Interviewer: An arginine projects from a helix beside a greasy patch on our target, a FeoA domain protein from Planctomycetota. The binder is a 90-residue miniprotein.

Target: MDHPLLDSPVQTAPVVDRLSTAQVGNFVCVGVDADGQSQTRMKSLGICEGRTLELISAGDPMIVRVSGSRVGLSRALASYVSVSHPSPQLARKAK

Starting binder: HRLKKSEKIKRIVLRMYENIKKDLKDPKDIEFFSRFVSKVLQVIESDDDDDDDDDDDDEGNFIFAFNDDGDILDADNDDLKKYVKKLLKQ

Here is the predicted structure of the unmutated complex.
């Protein structure tokens, strides 16, 4: 039984979640699955797979920073953006 | 007295501005949000408030963006109005 897992994997495990439910912090976009126009607009602003997003405000609108630009998103639109935690590669622990 | 729909929207937007502004530290973030609020108020002021055609399936999708130079990269007045109307229903 691995007791350290309680203090490590729960906190550091990569999780794919929706941007609309995220907390302030940095995330990596895993994908955008919105309708065609919304998806194109977000990708044009740099919100696309593999891009790091900095969530500045988790309010409504949500405010993110990407590639030096600031983007405000309704929470509805943010629900189409999938993100993962930019796992600190297991929080300095050797996993 | 009864408030016009546009006045209710203005109150909600200004409250949102004050709440979010105090969490922002970077002047660029504050400027971004101030531009957003100003745009919302302009759209509400220039539009009549009796147009309540709400497609209940409208999710209130909205995006507003500008770059570090302050150029608006994306803003749509219709999306903004729909988004603000959804805020009123919360």
């Amino acid at each position: 039984m691995d007791h350290p897992l309680l203090d490590s994997p729960v906190q550091t495990a990569p999780v794919v979640d929706r941007l609309s439910t995220a907390q302030v912090g940095n995330f990596v976009c895993v994908g955008v699955d919105a309708d065609g126009q919304s998806q194109t607009r977000m990708k044009s602003l740099g919100i696309c797979e593999g891009r790091t997003l900095e969530l500045i405000s988790a309010g409504d609108p949500m405010i993110v920073r990407v590639s030096g630009s600031r983007v405000g998103l309704s929470r509805a639109l943010a629900s189409y953006v999938s993100v993962s935690h930019p796992s600190p590669q297991l929080a300095r622990k050797a996993k | 007295h009864r408030l016009k729909k546009s006045e209710k929207i203005k109150r909600i937007v200004l409250r949102m501005y004050e709440n979010i502004k105090k969490d922002l530290k970077d002047p660029k973030d504050i400027e971004f949000f101030s531009r957003f609020v100003s745009k919302v108020l302009q759209v509400i002021e220039s539009d009549d408030d009796d147009d309540d055609d709400d497609d209940d399936d409208d999710e209130g999708n909205f995006i507003f963006a500008f770059n570090d130079d302050g150029d608006i990269l994306d803003a749509d007045n219709d999306d903004l109005k729909k988004y603000v109307k959804k805020l009123l229903k919360q």

Designer: That is the target's Arg41, near Met42, Leu45 and Leu77. The binder pairs a strand with the target's Arg70 to Ser74 stretch. All structures and binding changes here are computed, not measured. Each variant is compared with the template, the best design so far.

Interviewer: What verdict would you give binder aspartate 58 to glycine with phenylalanine 62 to leucine?

Designer: Favourable; predicted binding goes up, making this the template. Leu62 keeps the backbone hydrogen bonds to target Ser74, and binder Ile20 gains contact around target Pro61. Position 58 has no steady partner, and neither replacement can claim the credit alone.

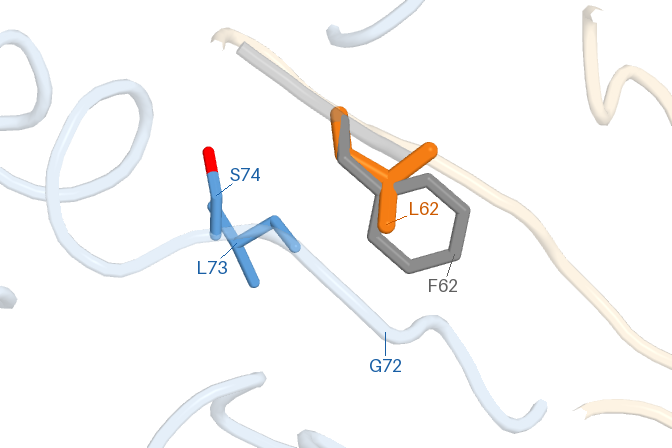
Phenylalanine 62 to leucine, old side chain gray and new orange, beside target Gly72, Leu73 and Ser74 in blue. Only one of the repeated predictions is pictured each time, with dashes for its possible hydrogen bonds; the text goes by what most predictions agree on, which may be fewer bonds.

Interviewer: Should I expect isoleucine 20 to arginine, phenylalanine 33 to isoleucine and phenylalanine 64 to serine to leave binding intact?

Designer: Expect a change for the worse. Arg20 adds hydrogen bonds, but binder positions 33 and 64 both lose target Pro61. Polar contacts may not repay that lost nonpolar cover.

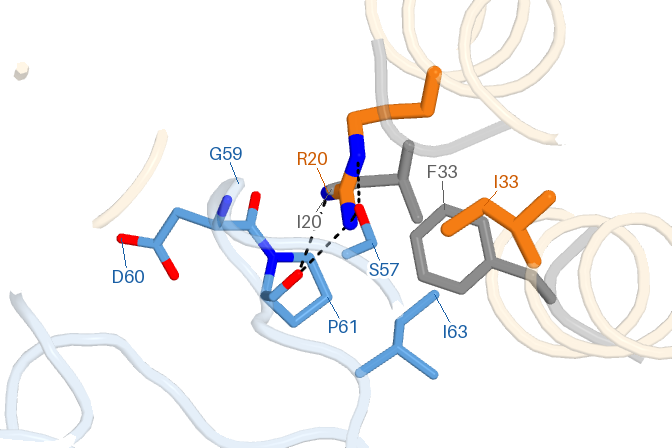
Isoleucine 20 to arginine and phenylalanine 33 to isoleucine near target Ser57, Pro61 and Ile63.

Interviewer: Say we engineered in leucine 62 to phenylalanine and isoleucine 63 to alanine. Gain or loss?

Designer: A large predicted loss. Binder Ile63 nestles among target Arg41, Met42, Leu45, Val71, Leu73 and Leu77. Alanine only grazes this pocket, probably leaving it underfilled, though Phe62 may contribute.

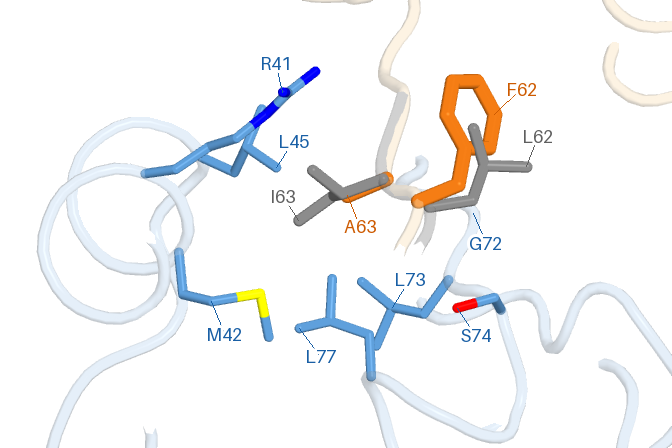
Isoleucine 63 to alanine and leucine 62 to phenylalanine near target Leu45, Leu73 and Ser74.

Interviewer: Would it bind better or worse after glutamate 59 to tyrosine and isoleucine 63 to leucine?

Designer: Neither; the prediction is similar, so the template stays. Leu63 still reaches target Arg41, Met42, Leu45 and Leu73, suggesting an equally large aliphatic group can serve. Position 59 trades its hydrogen bond to target Tyr80 for one to Asp60.

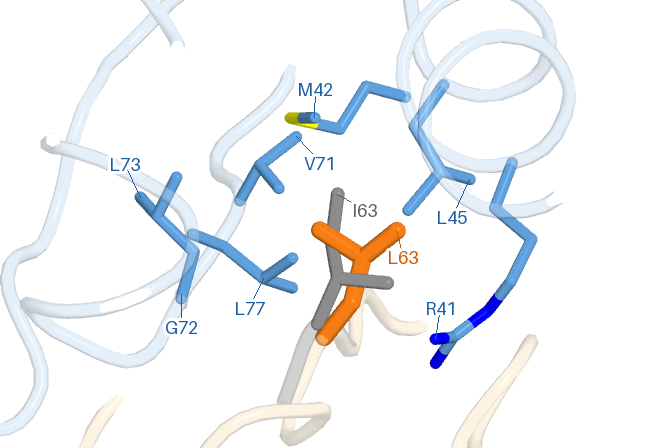
Isoleucine 63 to leucine among target Met42, Leu45 and Leu73.

Interviewer: Do methionine 16 to leucine, asparagine 61 to glycine and phenylalanine 64 to leucine make it stickier?

Designer: No, about equally sticky in the model, so they are not kept. Contacts with target Pro61 and Leu77 thin out, but Leu64 preserves backbone pairing with target Gly72, which may matter more.

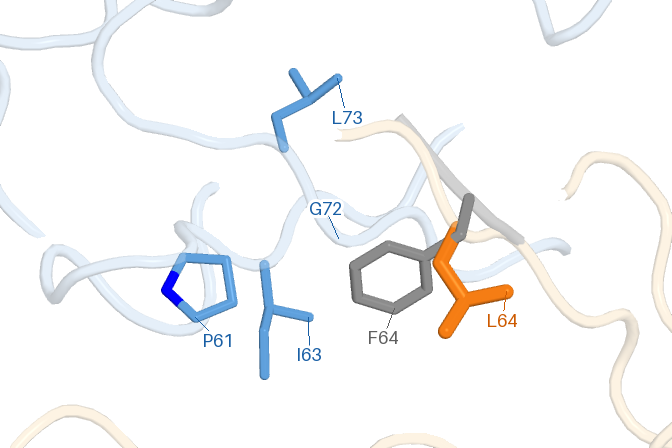
Phenylalanine 64 to leucine beside target Pro61 and Gly72.

Interviewer: Asparagine 61 to leucine with aspartate 74 to glycine: keep or toss?

Designer: Keep; predicted binding improves, giving a new template. Leu61 adds target Ala76 to the existing Leu77 contact, plausibly because leucine suits that nonpolar helix surface. Gly74 gives up a backbone hydrogen bond to target Arg41. Their separate effects are unknown.

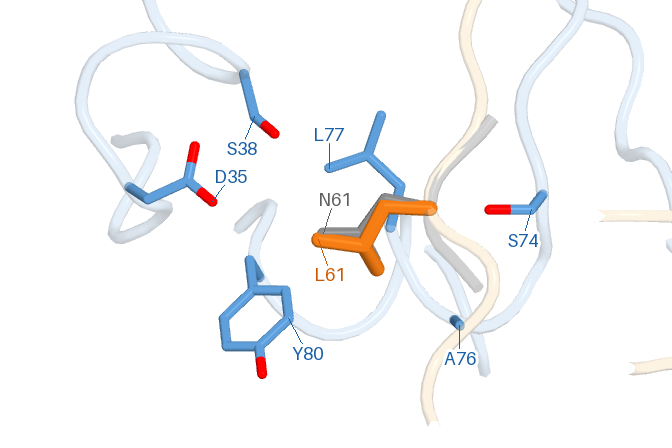
Asparagine 61 to leucine near target Ala76 and Leu77.

Interviewer: Your verdict on glutamate 59 to tryptophan with isoleucine 63 to valine?

Designer: Unfavourable; computed binding goes down. The shorter Val63 no longer reaches target Val71, while Trp59 loses target Tyr80 and only brushes Ala76. A looser pocket fit is one possible cause.

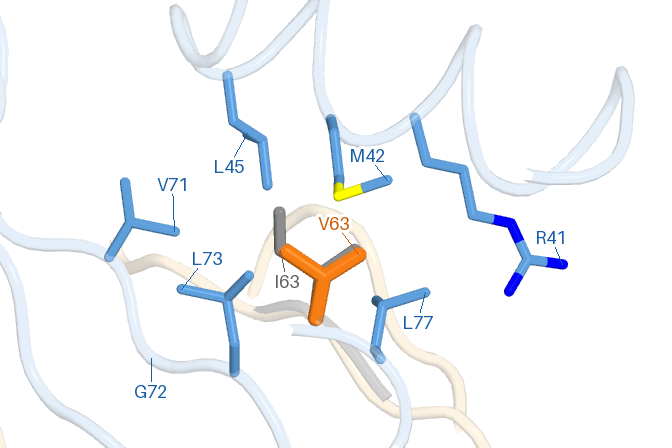
Isoleucine 63 to valine among target Leu45, Val71 and Leu73.

Interviewer: Would aspartate 79 to tyrosine with glutamine 90 to tyrosine change binding?

Designer: Yes, for the worse, by prediction. Asp79, on a binder helix, forms a salt bridge with target Arg41; neutral tyrosine can only lean against it. Tyr90 finds no steady partner, and binder Tyr83 loses its hydrogen bonds to target Asp60.

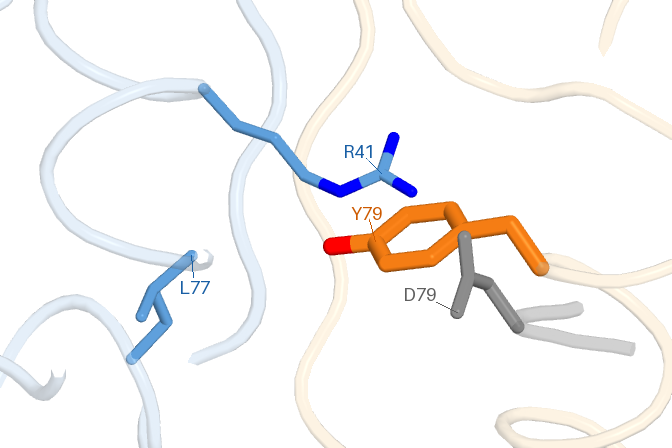
Aspartate 79 to tyrosine near target Arg41 and Leu77.

Interviewer: Say we introduced glutamate 59 to glutamine and phenylalanine 64 to lysine. Gain or loss?

Designer: A large modelled loss. Gln59 loses target Tyr80, Lys64 loses target Pro61 and Gly72, and the binder's backbone bonds to target Ser74 also go. A charge at this nonpolar spot may disrupt the strand pairing.

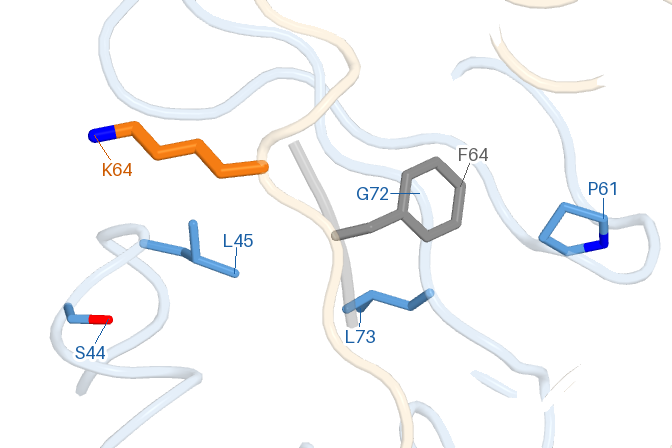
Phenylalanine 64 to lysine near target Pro61 and Gly72.

Interviewer: Better or worse after serine 46 to glutamate, glutamate 59 to alanine and lysine 86 to tyrosine?

Designer: Better, as predicted, and this becomes the template. The contacts don't explain it: positions 46 and 86 have no steady partner before or after, and Ala59 surrenders the hydrogen bond to target Tyr80. That bond looks dispensable.

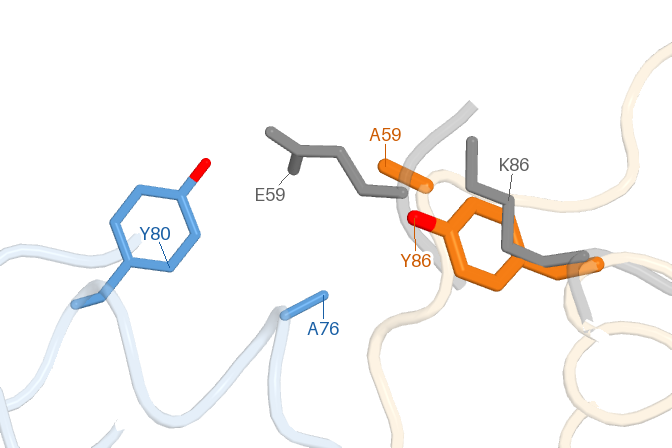
Glutamate 59 to alanine and lysine 86 to tyrosine, with target Ala76 and Tyr80.

Interviewer: Is it stickier with leucine 62 to isoleucine, isoleucine 63 to glutamate and phenylalanine 64 to tyrosine?

Designer: No, it is predicted to be less sticky. Ile62 and Tyr64 keep their backbone bonds. Glu63 gains a salt bridge to target Arg41 but loses Met42, Val71 and Leu73, probably a poor exchange in a greasy pocket.

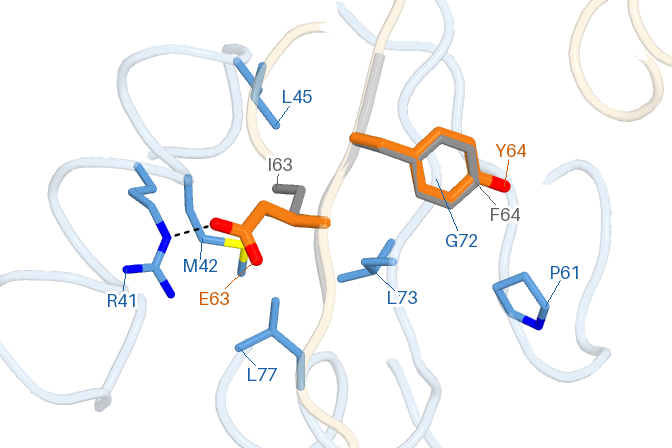
Isoleucine 63 to glutamate and phenylalanine 64 to tyrosine near target Arg41, Leu45 and Pro61.

Interviewer: Asparagine 19 to arginine with aspartate 79 to glutamate: keep or toss?

Designer: Toss; computed binding worsens. Glu79 retains the salt bridge to target Arg41, and position 19 has no steady contact either way. Binder Leu24 and Phe32 lose target Ile63, but the cause is unclear.

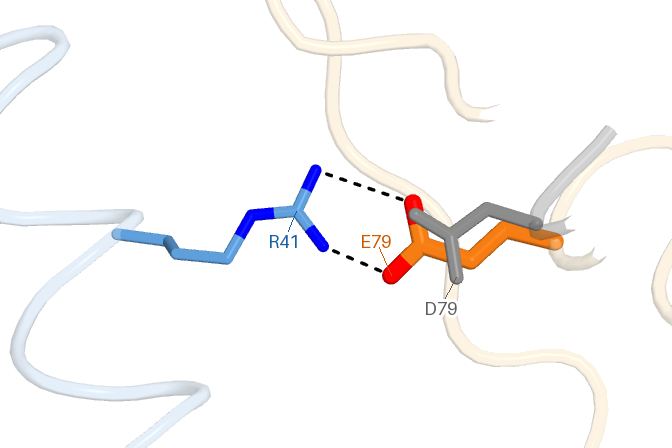
Aspartate 79 to glutamate beside target Arg41.

Interviewer: How would you judge phenylalanine 33 to leucine with aspartate 71 to glutamine?

Designer: Neutral; predicted binding is flat, and the template stands. Leu33 loses target Pro61 and only skims target Ile63, so this helix position apparently needn't be aromatic. Binder position 71 stays clear of the target.

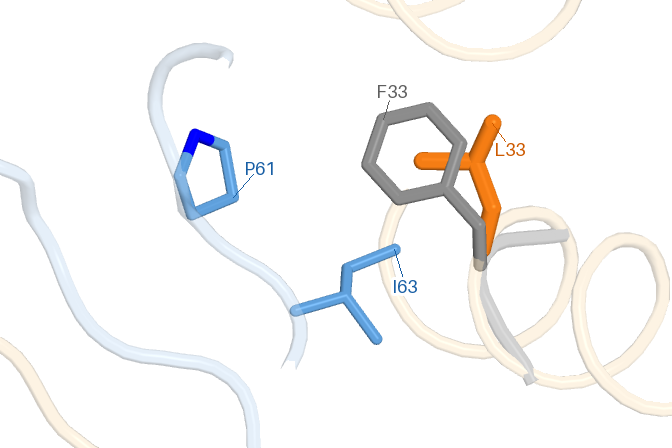
Phenylalanine 33 to leucine near target Pro61 and Ile63.

Interviewer: Should leucine 62 to methionine with phenylalanine 64 to tyrosine leave binding intact?

Designer: It should change it, for the worse. Both keep their backbone bonds, but Tyr64 loses target Pro61, and binder Asp26 loses its salt bridge to target Arg70. The added hydroxyl may fit poorly, though Met62 could share the blame.

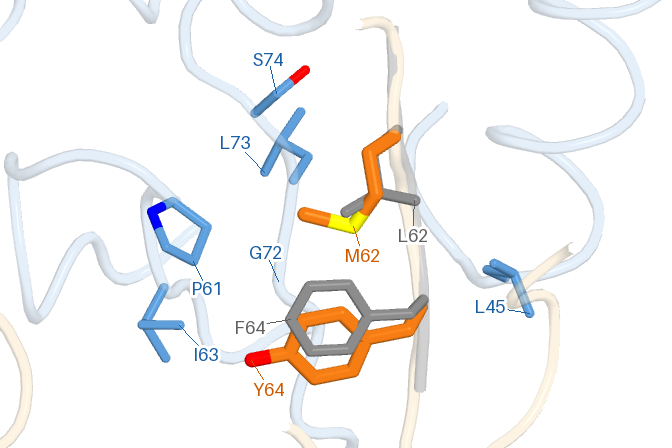
Phenylalanine 64 to tyrosine and leucine 62 to methionine near target Pro61, Gly72 and Ser74.

Interviewer: Suppose we made phenylalanine 32 to leucine, phenylalanine 64 to tryptophan and alanine 65 to lysine. Gain or loss?

Designer: A predicted loss. Binder Phe32 spans target Ile63, Arg70, Val71 and Gly72; leucine just grazes Arg70. Trp64 adds target Ile63 and Lys65 adds target Val71, but these seemingly don't compensate.

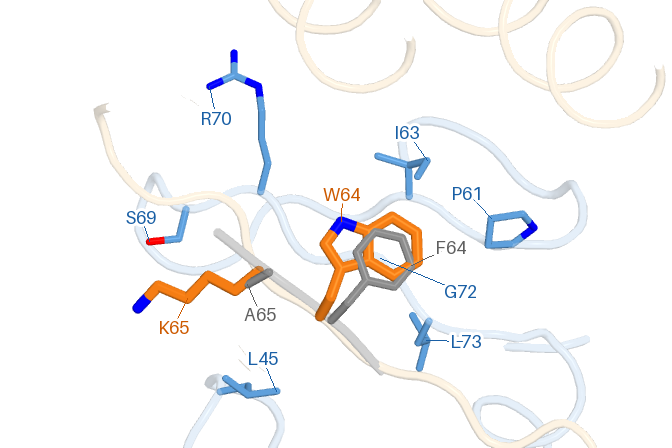
Phenylalanine 64 to tryptophan and alanine 65 to lysine near target Leu45, Pro61 and Ile63.

Interviewer: Better or worse after lysine 28 to glutamine, aspartate 79 to tyrosine and leucine 87 to asparagine?

Designer: Far worse, the model suggests. Tyr79 again forfeits the salt bridge to target Arg41. Positions 28 and 87 lose only faint contacts with target Arg70 and Asp60, so the contacts don't fully explain the size of the drop.

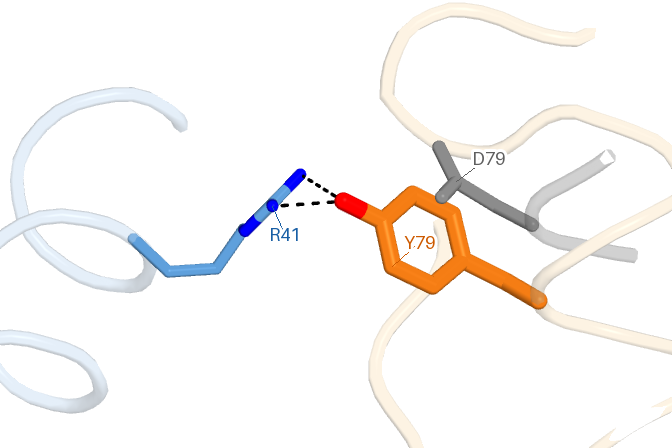
Aspartate 79 to tyrosine beside target Arg41, with the old binder laid onto the new pose.

Interviewer: Do leucine 62 to phenylalanine, isoleucine 63 to tyrosine and glycine 74 to glutamine make it stickier?

Designer: No, far less sticky by prediction. Tyr63 retains only target Arg41 and Leu77, suggesting its ring cannot settle into the pocket. Phe62 loses the backbone bonds to target Ser74, while Gln74 picks up target Leu45.

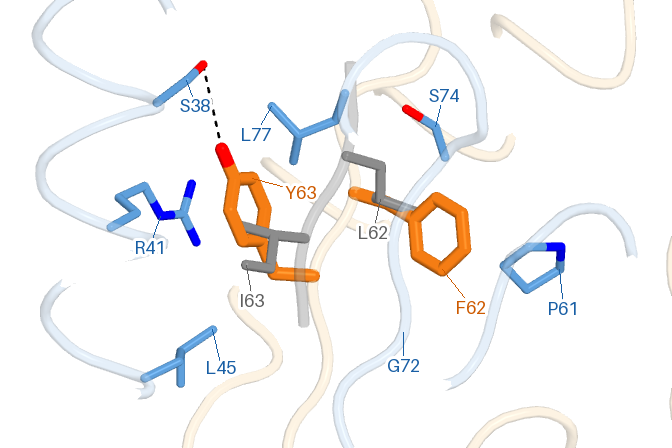
Isoleucine 63 to tyrosine and leucine 62 to phenylalanine near target Arg41, Ser74 and Leu77.

Interviewer: Which design is best overall?

Designer: The template carrying Glu46, Gly58, Ala59, Leu61, Leu62, Gly74 and Tyr86. It is predicted to bind far better than the start, with a confidently modelled interface.

Final binder: HRLKKSEKIKRIVLRMYENIKKDLKDPKDIEFFSRFVSKVLQVIEEDDDDDDDDDDDGAGLLIFAFNDDGDILGADNDDLKKYVKYLLKQ

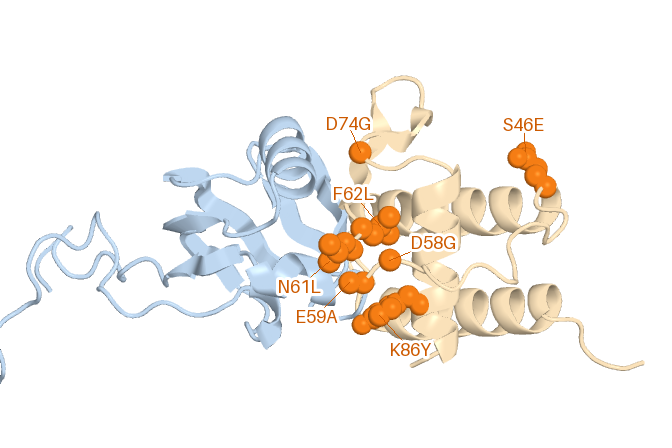
The final complex, target pale blue and binder pale orange, with side chains that differ from the start as orange spheres.

Interviewer: What does this target want from a binder?

Designer: The predictions favour a strand whose residues 62 and 64 pair with the backbone of target Ser74 and Gly72. Between them, binder position 63 needs isoleucine, or perhaps leucine, to fill the pocket around target Leu45 and Leu73. Position 64 suits phenylalanine or leucine, and positions 61 and 62 do best with leucine. Binder Phe32 covers the surface around target Ile63, while Asp79 meets target Arg41, and Asp26 and Asp29 meet target Arg70.

Because the replacements come in groups, each preference is an inference. Still, the predictions argue against smaller, charged or aromatic side chains at binder position 63, polar or bulkier ones at 64, and replacing Asp79.